# Mutations in a minibinder against a gammaproteobacterial sulfurtransferase

The starting design was a 70-residue minibinder that laid its second helix against the N-terminal region of a sulfurtransferase from Gammaproteobacteria, with its third strand supporting one edge. All structures here were predicted, and every verdict on binding rests on a computed assessment of the modelled interface, not on measurement.

Target sequence: METATIEDVVFDEYGFLANPGAWDRELAESIAGDLGIERLTEDHWRLIDYVREHWQRCRAIHPAQQICRHFGLDKKCVWRLFVGPLELWKVAGLPYPGTEAYTYMENEDPLSPPFPHALTGFTGSSPPGSPGHGRST

Starting design: PRRERLIIEANPDKNEEVVRAISRRAKLSSANRTLLRYAFRKAARRRQRVVIDITYADGGGPPELKIRLQ

The two are predicted to dock like this:
């Protein structure tokens, strides 16, 4: 495993923070900068804090469109604010989520029809059968 | 193993240029680059220097970094 540390900050080989307790907002800003996100706005922090709290409580991922709906934002908000769900996860300083969750987040698609493609064959966090996105704001 | 030490005064106007230059020259992984950027941001706020110990891998992989602020 390659490591580079300042104090206790350790990233794994996939670029996820191995020790979530070492995370702080300065580290989040550094991770975001490396991913091309120049500034973390209030909307960014709301999503980061939500994902971190959800992980701490449930040890599970949360589908990106559901996160956006929770905050009354457009369904593409995670892709607009963070490039994508994996990037949000990394900025939030959460550890490698396992192969199934990683693959799910990697394949999430903001332009999906009523069934997001990434939910097909994945058991868990979102119900199937959502209508199309004819009700965007 | 081959080792190199860099001691660099943090300057907020030049931090990104320095991080990029070190990353290219030492062929840092994405994780190493992120950590280096974090260190320079912290050092600039605290008026500290960044001490970087680079240990190059014999097998040709990315190097190992140890970073301290002083």
């Amino acid at each position: 495993m390659e490591t580079a540390t300042i104090e206790d900050v350790v990233f794994d080989e996939y670029g996820f923070l191995a020790n979530p307790g070492a995370w702080d907002r300065e580290l989040a800003e550094s991770i975001a900068g490396d991913l091309g996100i120049e500034r973390l706005t209030e909307d960014h922090w709301r999503l980061i804090d939500y994902v971190r709290e959800h992980w701490q409580r449930c040890r599970a991922i949360h589908p990106a469109q559901q996160i956006c709906r929770h905050f009354g934002l457009d369904k593409k908000c995670v892709w607009r604010l963070f490039v994508g769900p994996l990037e949000l996860w990394k900025v939030a300083g959460l550890p490698y989520p396992g192969t199934e969750a990683y693959t799910y987040m990697e394949n999430e698609d903001p332009l999906s029809p009523p069934f997001p493609h990434a939910l097909t064959g994945f058991t868990g966090s979102s119900p199937p059968g959502s209508p199309g996105h004819g009700r965007s704001t | 193993p081959r080792r190199e030490r860099l001691i660099i005064e943090a300057n907020p106007d030049k931090n990104e240029e320095v991080v990029r230059a070190i990353s290219r020259r030492a062929k840092l992984s994405s994780a190493n680059r992120t950590l280096l950027r974090y260190a320079f941001r912290k050092a600039a706020r605290r008026r500290q220097r960044v001490v970087i110990d680079i240990t190059y891998a014999d097998g040709g992989g990315p190097p190992e970094l140890k970073i301290r602020l002083q």

The binder's helix covered a hydrophobic patch on the target. Binder Ala31 touched target Phe11, Thr34 lay against Phe11, Ser30 and Ile31, and Leu35 met Ile6 and Val9. Binder Tyr38 stretched across target Ile6, Val9, Asp24, Glu26 and Leu27, hydrogen bonding to Asp24. From the strand, Ile67 and Leu69 also reached target Ile6.

Acidic target residues bordered this patch. At one end, Asp34 formed salt bridges with binder Arg33 and Arg37 and hydrogen bonds with binder Ser30 and Thr34. At the other, Glu26 paired with binder Arg45.

Each mutant was built from, and compared with, the best design up to that point, called the reference.

## N32D and P62F

The mutant carrying N32D and P62F was predicted to bind about as well as the starting design, which remained the reference. Binder position 32 lies on the interface helix and position 62 in a loop, and neither held a steady contact with the target before or after. The added charge and aromatic ring apparently had nothing to engage.

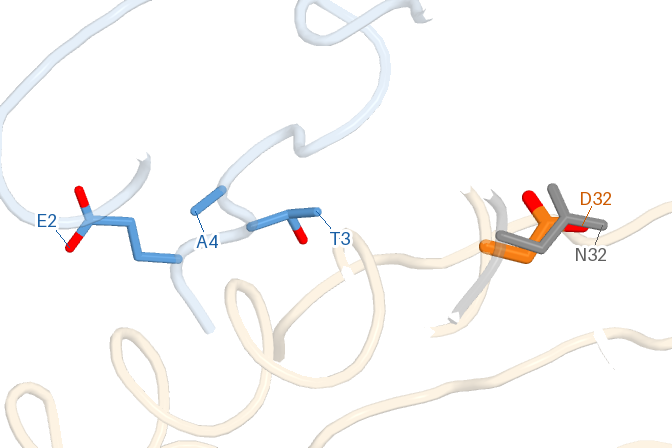
N32D near target Glu2, Thr3 and Ala4, with the old side chain in gray, the new one in orange and target residues in blue. Only one of the repeated predictions is pictured each time, with dashes for its possible hydrogen bonds; only those that persist from model to model count as bonds in the text.

## E64D

E64D was computed to be neutral and was not kept. It shortened an acidic side chain on the binder's third strand, where neither form made lasting contact with the target. Binder Leu35 lost its packing against target Ile6, at no evident cost.

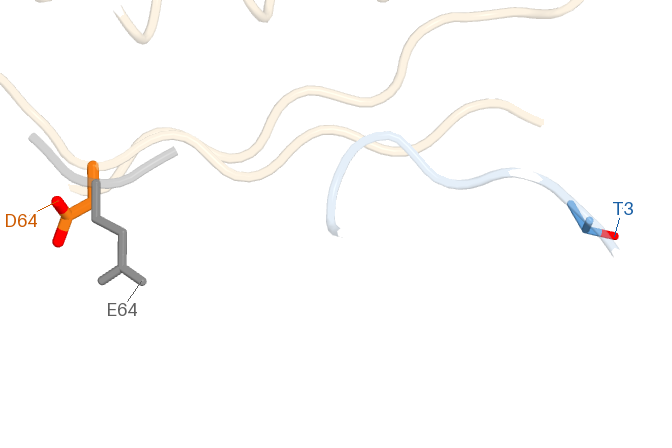
E64D shown with target Thr3.

## S29R and T34H

Together, S29R and T34H were computed to be unfavorable, and both were dropped. Binder Ser29, in the loop before the interface helix, had no steady partner, whereas Thr34 had been nestled among target Phe11, Ser30 and Ile31. The mutant could not be placed reliably on the target, so its contacts are unknown. A broad, polar imidazole may fit poorly in that partly hydrophobic site, but the new arginine could also have contributed.

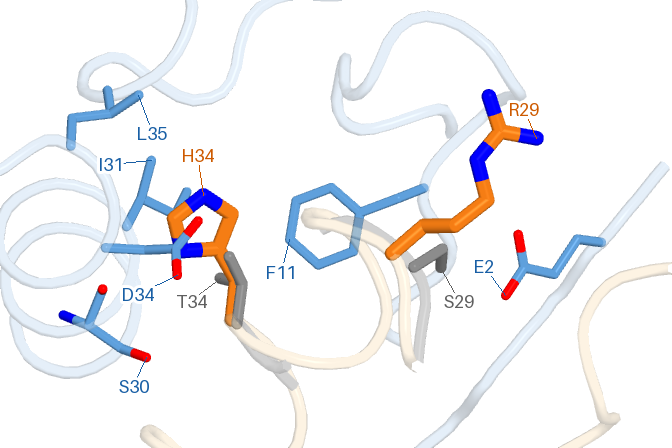
T34H and S29R laid onto the reference's pose, with target Phe11, Ser30, Ile31 and Asp34.

## L65F

Predicted binding was essentially unchanged by L65F, and the reference stayed as it was. Although this position shares a strand with binder Ile67 and Leu69, neither leucine nor the larger phenylalanine engaged the target steadily.

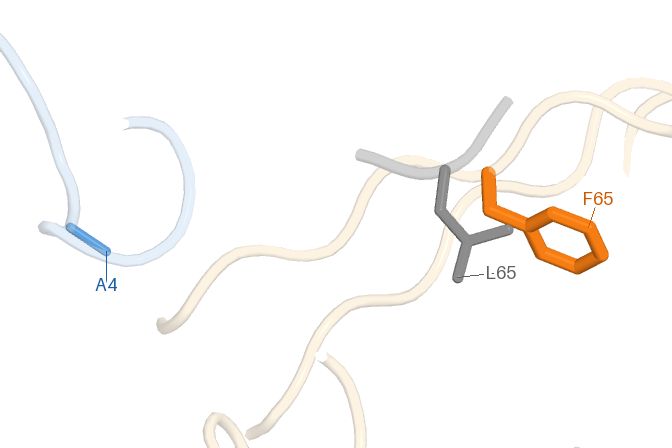
L65F shown with target Ala4.

## S30D and E64D

Combining S30D with E64D was computed to be roughly neutral, and the pair was not adopted. Binder Ser30 had hydrogen bonded to target Asp34, while Glu64 had no regular contact. An aspartate beside another carboxylate would ordinarily be repelled, but the mutant's pose was too uncertain to show what happened. The result is therefore weak evidence that an acid is tolerated here.

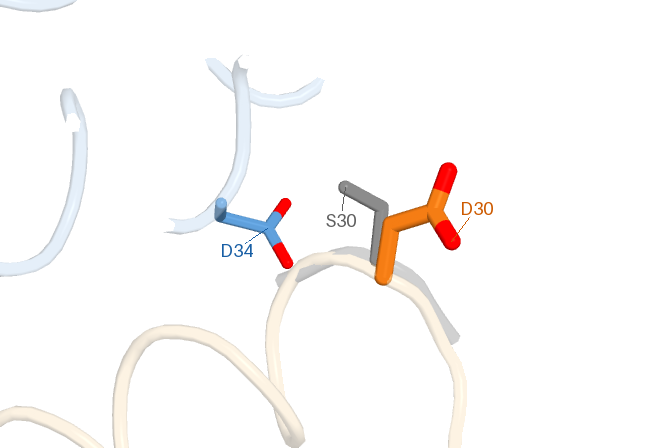
S30D shown with target Asp34.

## A39S

With A39S, the binder was predicted to bind much as before, so alanine was retained. Both side chains only grazed target Ile6 from the interface helix. Serine adds little volume, which may be why its hydroxyl was accommodated at the edge of the hydrophobic patch.

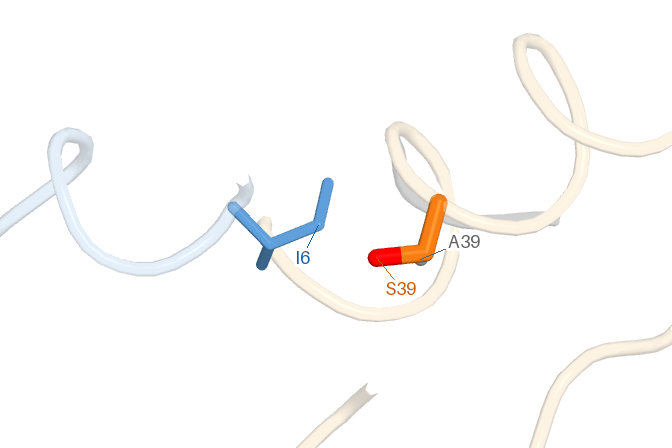
A39S shown with target Ile6.

## K42I

The K42I mutant was predicted to bind better and became the reference. Binder Lys42, a helical turn beyond Tyr38, had only brushed target Asp24 and Glu26, making little use of its charge. Isoleucine instead made glancing contact with target Ile6, and neighboring binder Arg41 gained a salt bridge to Glu26. So light a touch hardly explains the gain. A branched hydrophobic side chain may have supported the surrounding interface better than a flexible lysine.

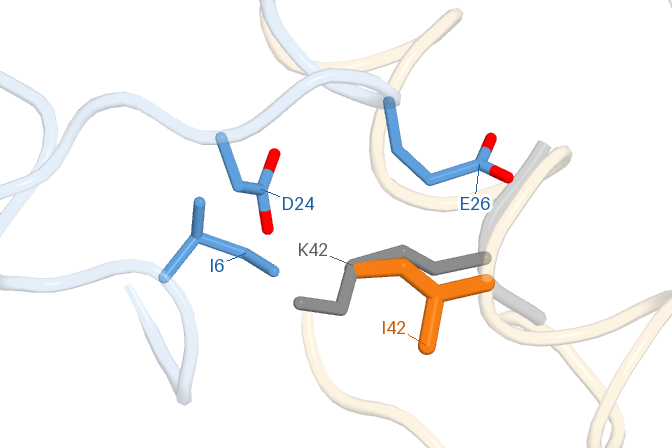
K42I shown with target Ile6, Asp24 and Glu26.

## R37Y and R68H

Introducing R37Y and R68H gave a mutant predicted to bind worse, and it was set aside. Binder Arg37 had rested on target Ser30 and formed a salt bridge with Asp34, while Arg68, on the strand, had no steady contact. No dependable pose emerged for the mutant. Tyrosine cannot replace the charge pairing, which makes R37Y the likelier cause, though the mutations were not tested separately.

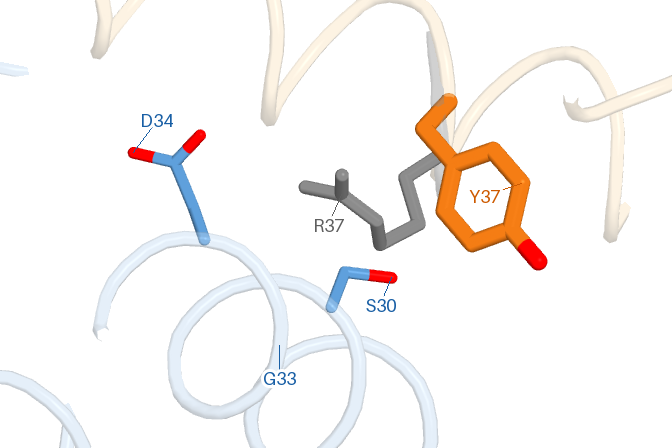
R37Y shown with target Ser30, Gly33 and Asp34.

## R41L and R46E

The pair R41L and R46E was computed to be favorable, and both joined K42I in the new reference. Binder Arg41 had formed a salt bridge with target Glu26 and leaned on Glu29. Leucine gave up those contacts and settled against target Ser30, while binder Thr34 showed a backbone hydrogen bond to that serine again, as it had at the start. Position 46, farther along the helix, had no steady target contact as either residue.

Close packing on the target's helix may have been worth more than an exposed salt bridge, particularly with binder Arg45 available to Glu26. The charge reversal at position 46 could also have acted indirectly, so the credit belongs to the pair.

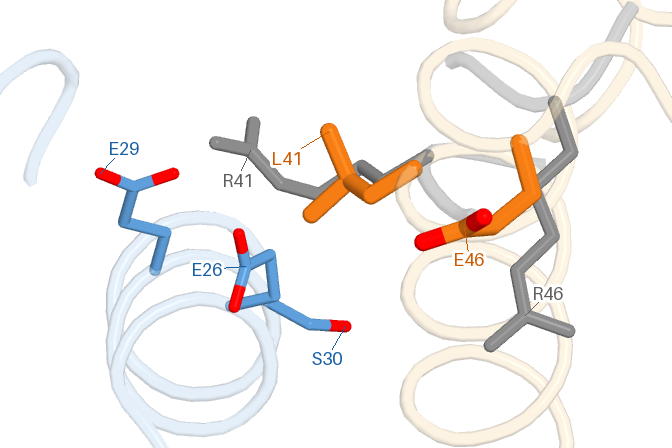
R41L and R46E shown with target Glu26, Glu29 and Ser30.

## Y38H

Y38H was computed to be strongly unfavorable and was rejected. Binder Tyr38 had spanned the site from target Ile6 and Val9 to Glu26 and Leu27, with a hydrogen bond to Asp24 and a backbone hydrogen bond to Ser30. Histidine still touched Glu26, Leu27 and Ser30 and hydrogen bonded to the serine, but it no longer reached Ile6, Val9 or Asp24.

The neighboring contacts changed too. Binder Arg37 and Leu41 stopped packing on target Ser30, and Thr34 lost its backbone bond there. New contacts from binder Thr34 to target Asp34 and from Leu35 to Ile6 did not compensate. The smaller, more polar ring was probably unable to bridge the site.

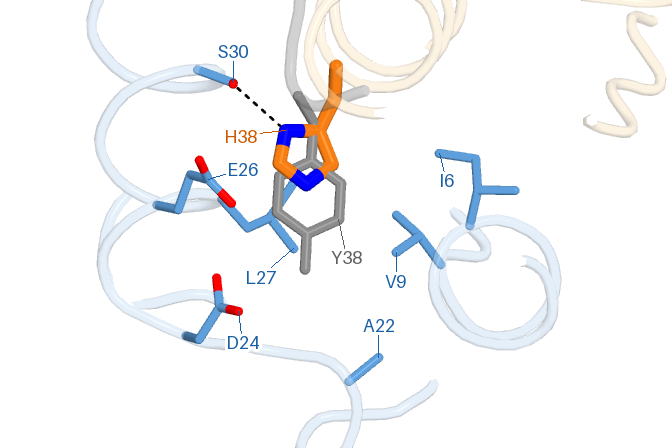
Y38H shown with target Ile6, Val9, Asp24, Glu26, Leu27 and Ser30.

## I42A

Trimming the side chain with I42A left a mutant predicted to bind far worse, so isoleucine stayed. In this reference, binder Ile42 had no steady target contact. Alanine just skimmed target Glu26, and binder Arg37 gained a hydrogen bond to the backbone of target Ser30. These contacts do not account for the loss. Since isoleucine outperformed both lysine and alanine, hydrophobic bulk here may brace nearby binder side chains.

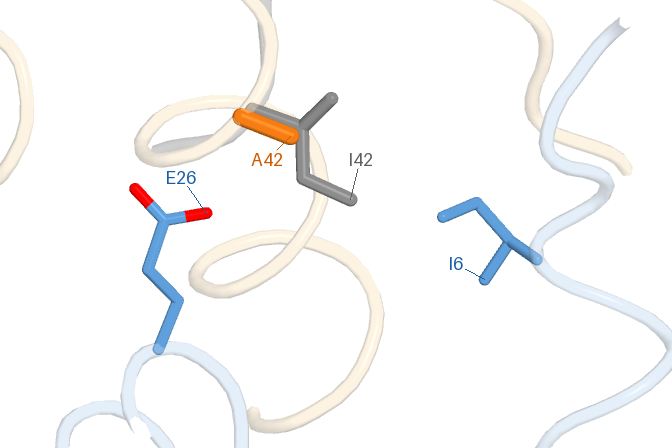
I42A shown with target Ile6 and Glu26.

## R33Y and L35A

The mutant with R33Y and L35A was predicted to bind much worse and was discarded. Binder Arg33 had paired with target Asp34, and Leu35 had covered Val9 and Phe11. The new complex had no trustworthy arrangement. Tyrosine removed a complementary charge and alanine removed most of a hydrophobic side chain, so either mutation, or both, could have been responsible.

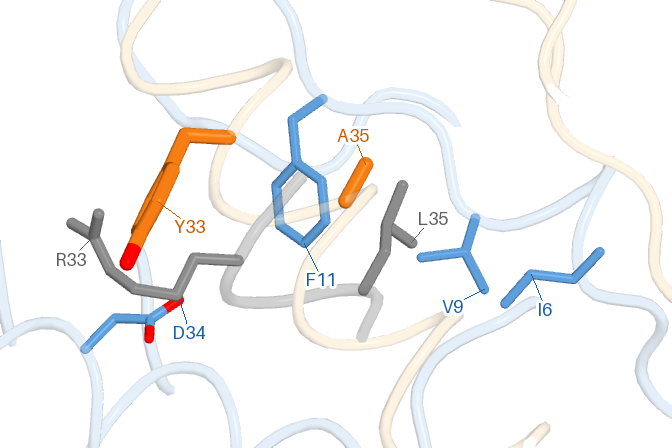
L35A and R33Y shown with target Ile6, Val9, Phe11 and Asp34.

## Y38V

A large unfavorable change was computed for Y38V, and tyrosine was kept. The mutant's position on the target was unresolved. Valine is hydrophobic, but it lacks the length with which binder Tyr38 spanned target Ile6, Val9 and Leu27, and it has no hydroxyl to offer Asp24. Together with the histidine result, this suggests that neither a small ring nor hydrophobicity alone is enough here.

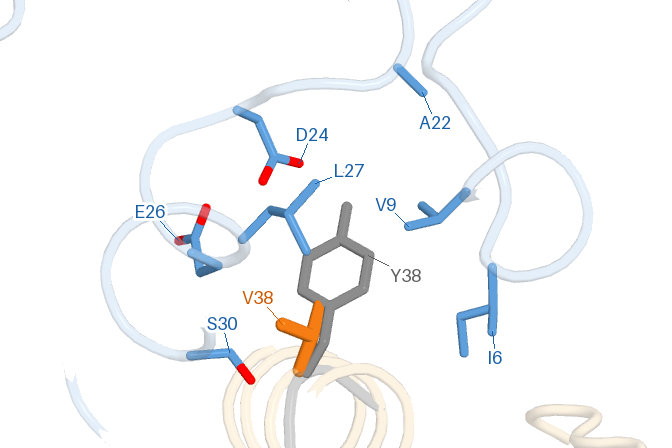
Y38V laid onto the reference's pose, with target Ile6, Val9, Asp24, Glu26 and Leu27.

## L35I and A39R

L35I with A39R was computed to be highly unfavorable, and neither was carried forward. In the reference, binder Leu35 lay on target Val9 and Phe11, and Ala39 sat against Ile6. The mutant did not settle into a convincing pose. Isoleucine branches closer to the backbone and may have fitted differently, while a long, charged arginine could have crowded a spot that had accepted alanine and serine. Their separate effects are unknown.

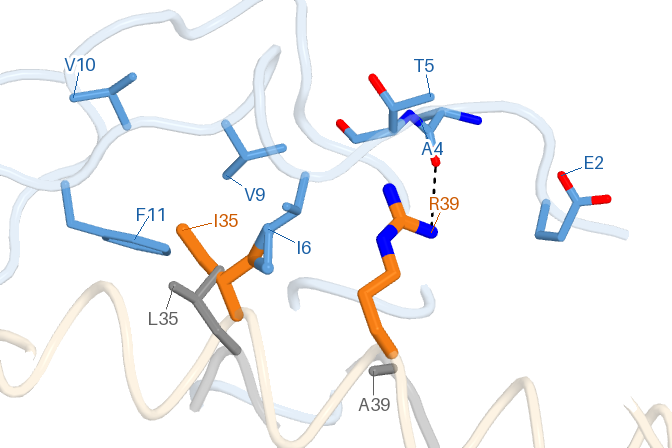
L35I and A39R shown with target Ile6, Val9 and Phe11.

## L41T and I67F

Predicted binding was far worse with L41T and I67F, so the reference was unchanged. Binder Leu41 had packed against target Ser30, but the shorter threonine held no steady contact. On the strand, Ile67 had packed against target Ile6, whereas phenylalanine only brushed Ile6 and Glu7. Contact thus weakened on both flanks of the interface, and the larger ring brought no closer fit. The loss cannot be assigned to either mutation alone.

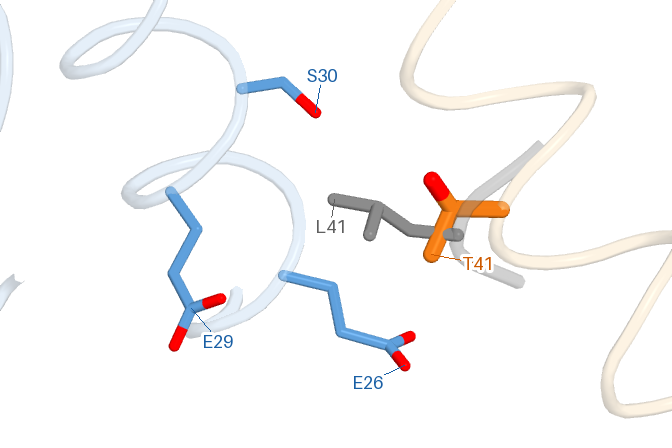
L41T shown with target Glu26, Glu29 and Ser30.

## T34I

The T34I mutant was predicted to bind better and replaced the reference. Like threonine, isoleucine at binder position 34 packed against target Phe11, Ser30 and Ile31 and kept the backbone hydrogen bond to Ser30. It also reached target Asp34, while binder Arg37 gained a hydrogen bond to the backbone of target Ser30. Isoleucine preserves threonine's branching but replaces the hydroxyl with a larger nonpolar group, which probably filled this site more completely. That reading is consistent with the poorer result of the mutant containing histidine here.

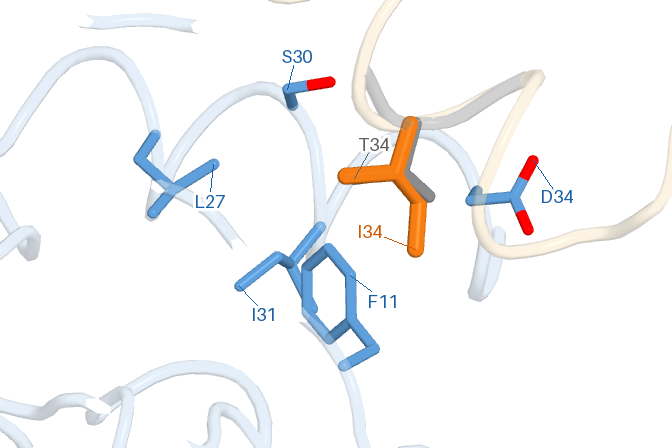
T34I shown with target Phe11, Leu27, Ser30, Ile31 and Asp34.

## The final design

The best design overall carried T34I, R41L, K42I and R46E. It was predicted to bind far better than the starting design, and its interface was modelled with confidence.

Final design: PRRERLIIEANPDKNEEVVRAISRRAKLSSANRILLRYAFLIAARERQRVVIDITYADGGGPPELKIRLQ

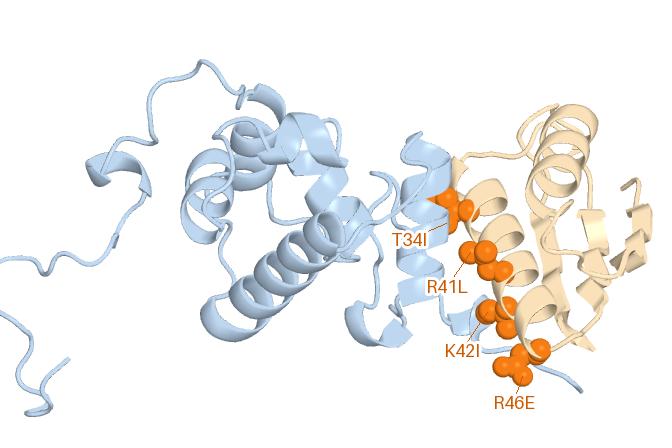
The final complex, with the target in pale blue, the binder in pale orange and the side chains that differ from the start as orange spheres.

## What this target wants from a binder

The predictions favor a helix that covers target Ile6, Val9, Phe11, Leu27 and Ile31 with closely fitting side chains. At binder position 38 they favor tyrosine, which spans the patch and hydrogen bonds to target Asp24. Position 34 suits a branched hydrophobic residue against target Phe11 and Ile31, and position 42 prefers isoleucine despite little direct contact. Binder Leu35, Leu41 and Ile67 appear worth keeping, although they were only changed alongside other residues. Binder Ala31 and Leu69 complete the modelled packing but were never varied.

At the rim, the predictions favor keeping binder Arg33 and Arg37 opposite target Asp34, again on evidence from paired mutations. Binder Arg45 maintained the salt bridge to target Glu26, and position 41 did not need to supply another.

The clearest things to avoid are smaller side chains at binder positions 38 and 42. More tentatively, the predictions disfavor histidine at 34, a bulky charged residue at 39, phenylalanine at 67, and tyrosine in place of the arginines facing target Asp34. Mutations at binder positions 32, 62, 64 and 65, which lacked steady target contacts, brought no predicted benefit.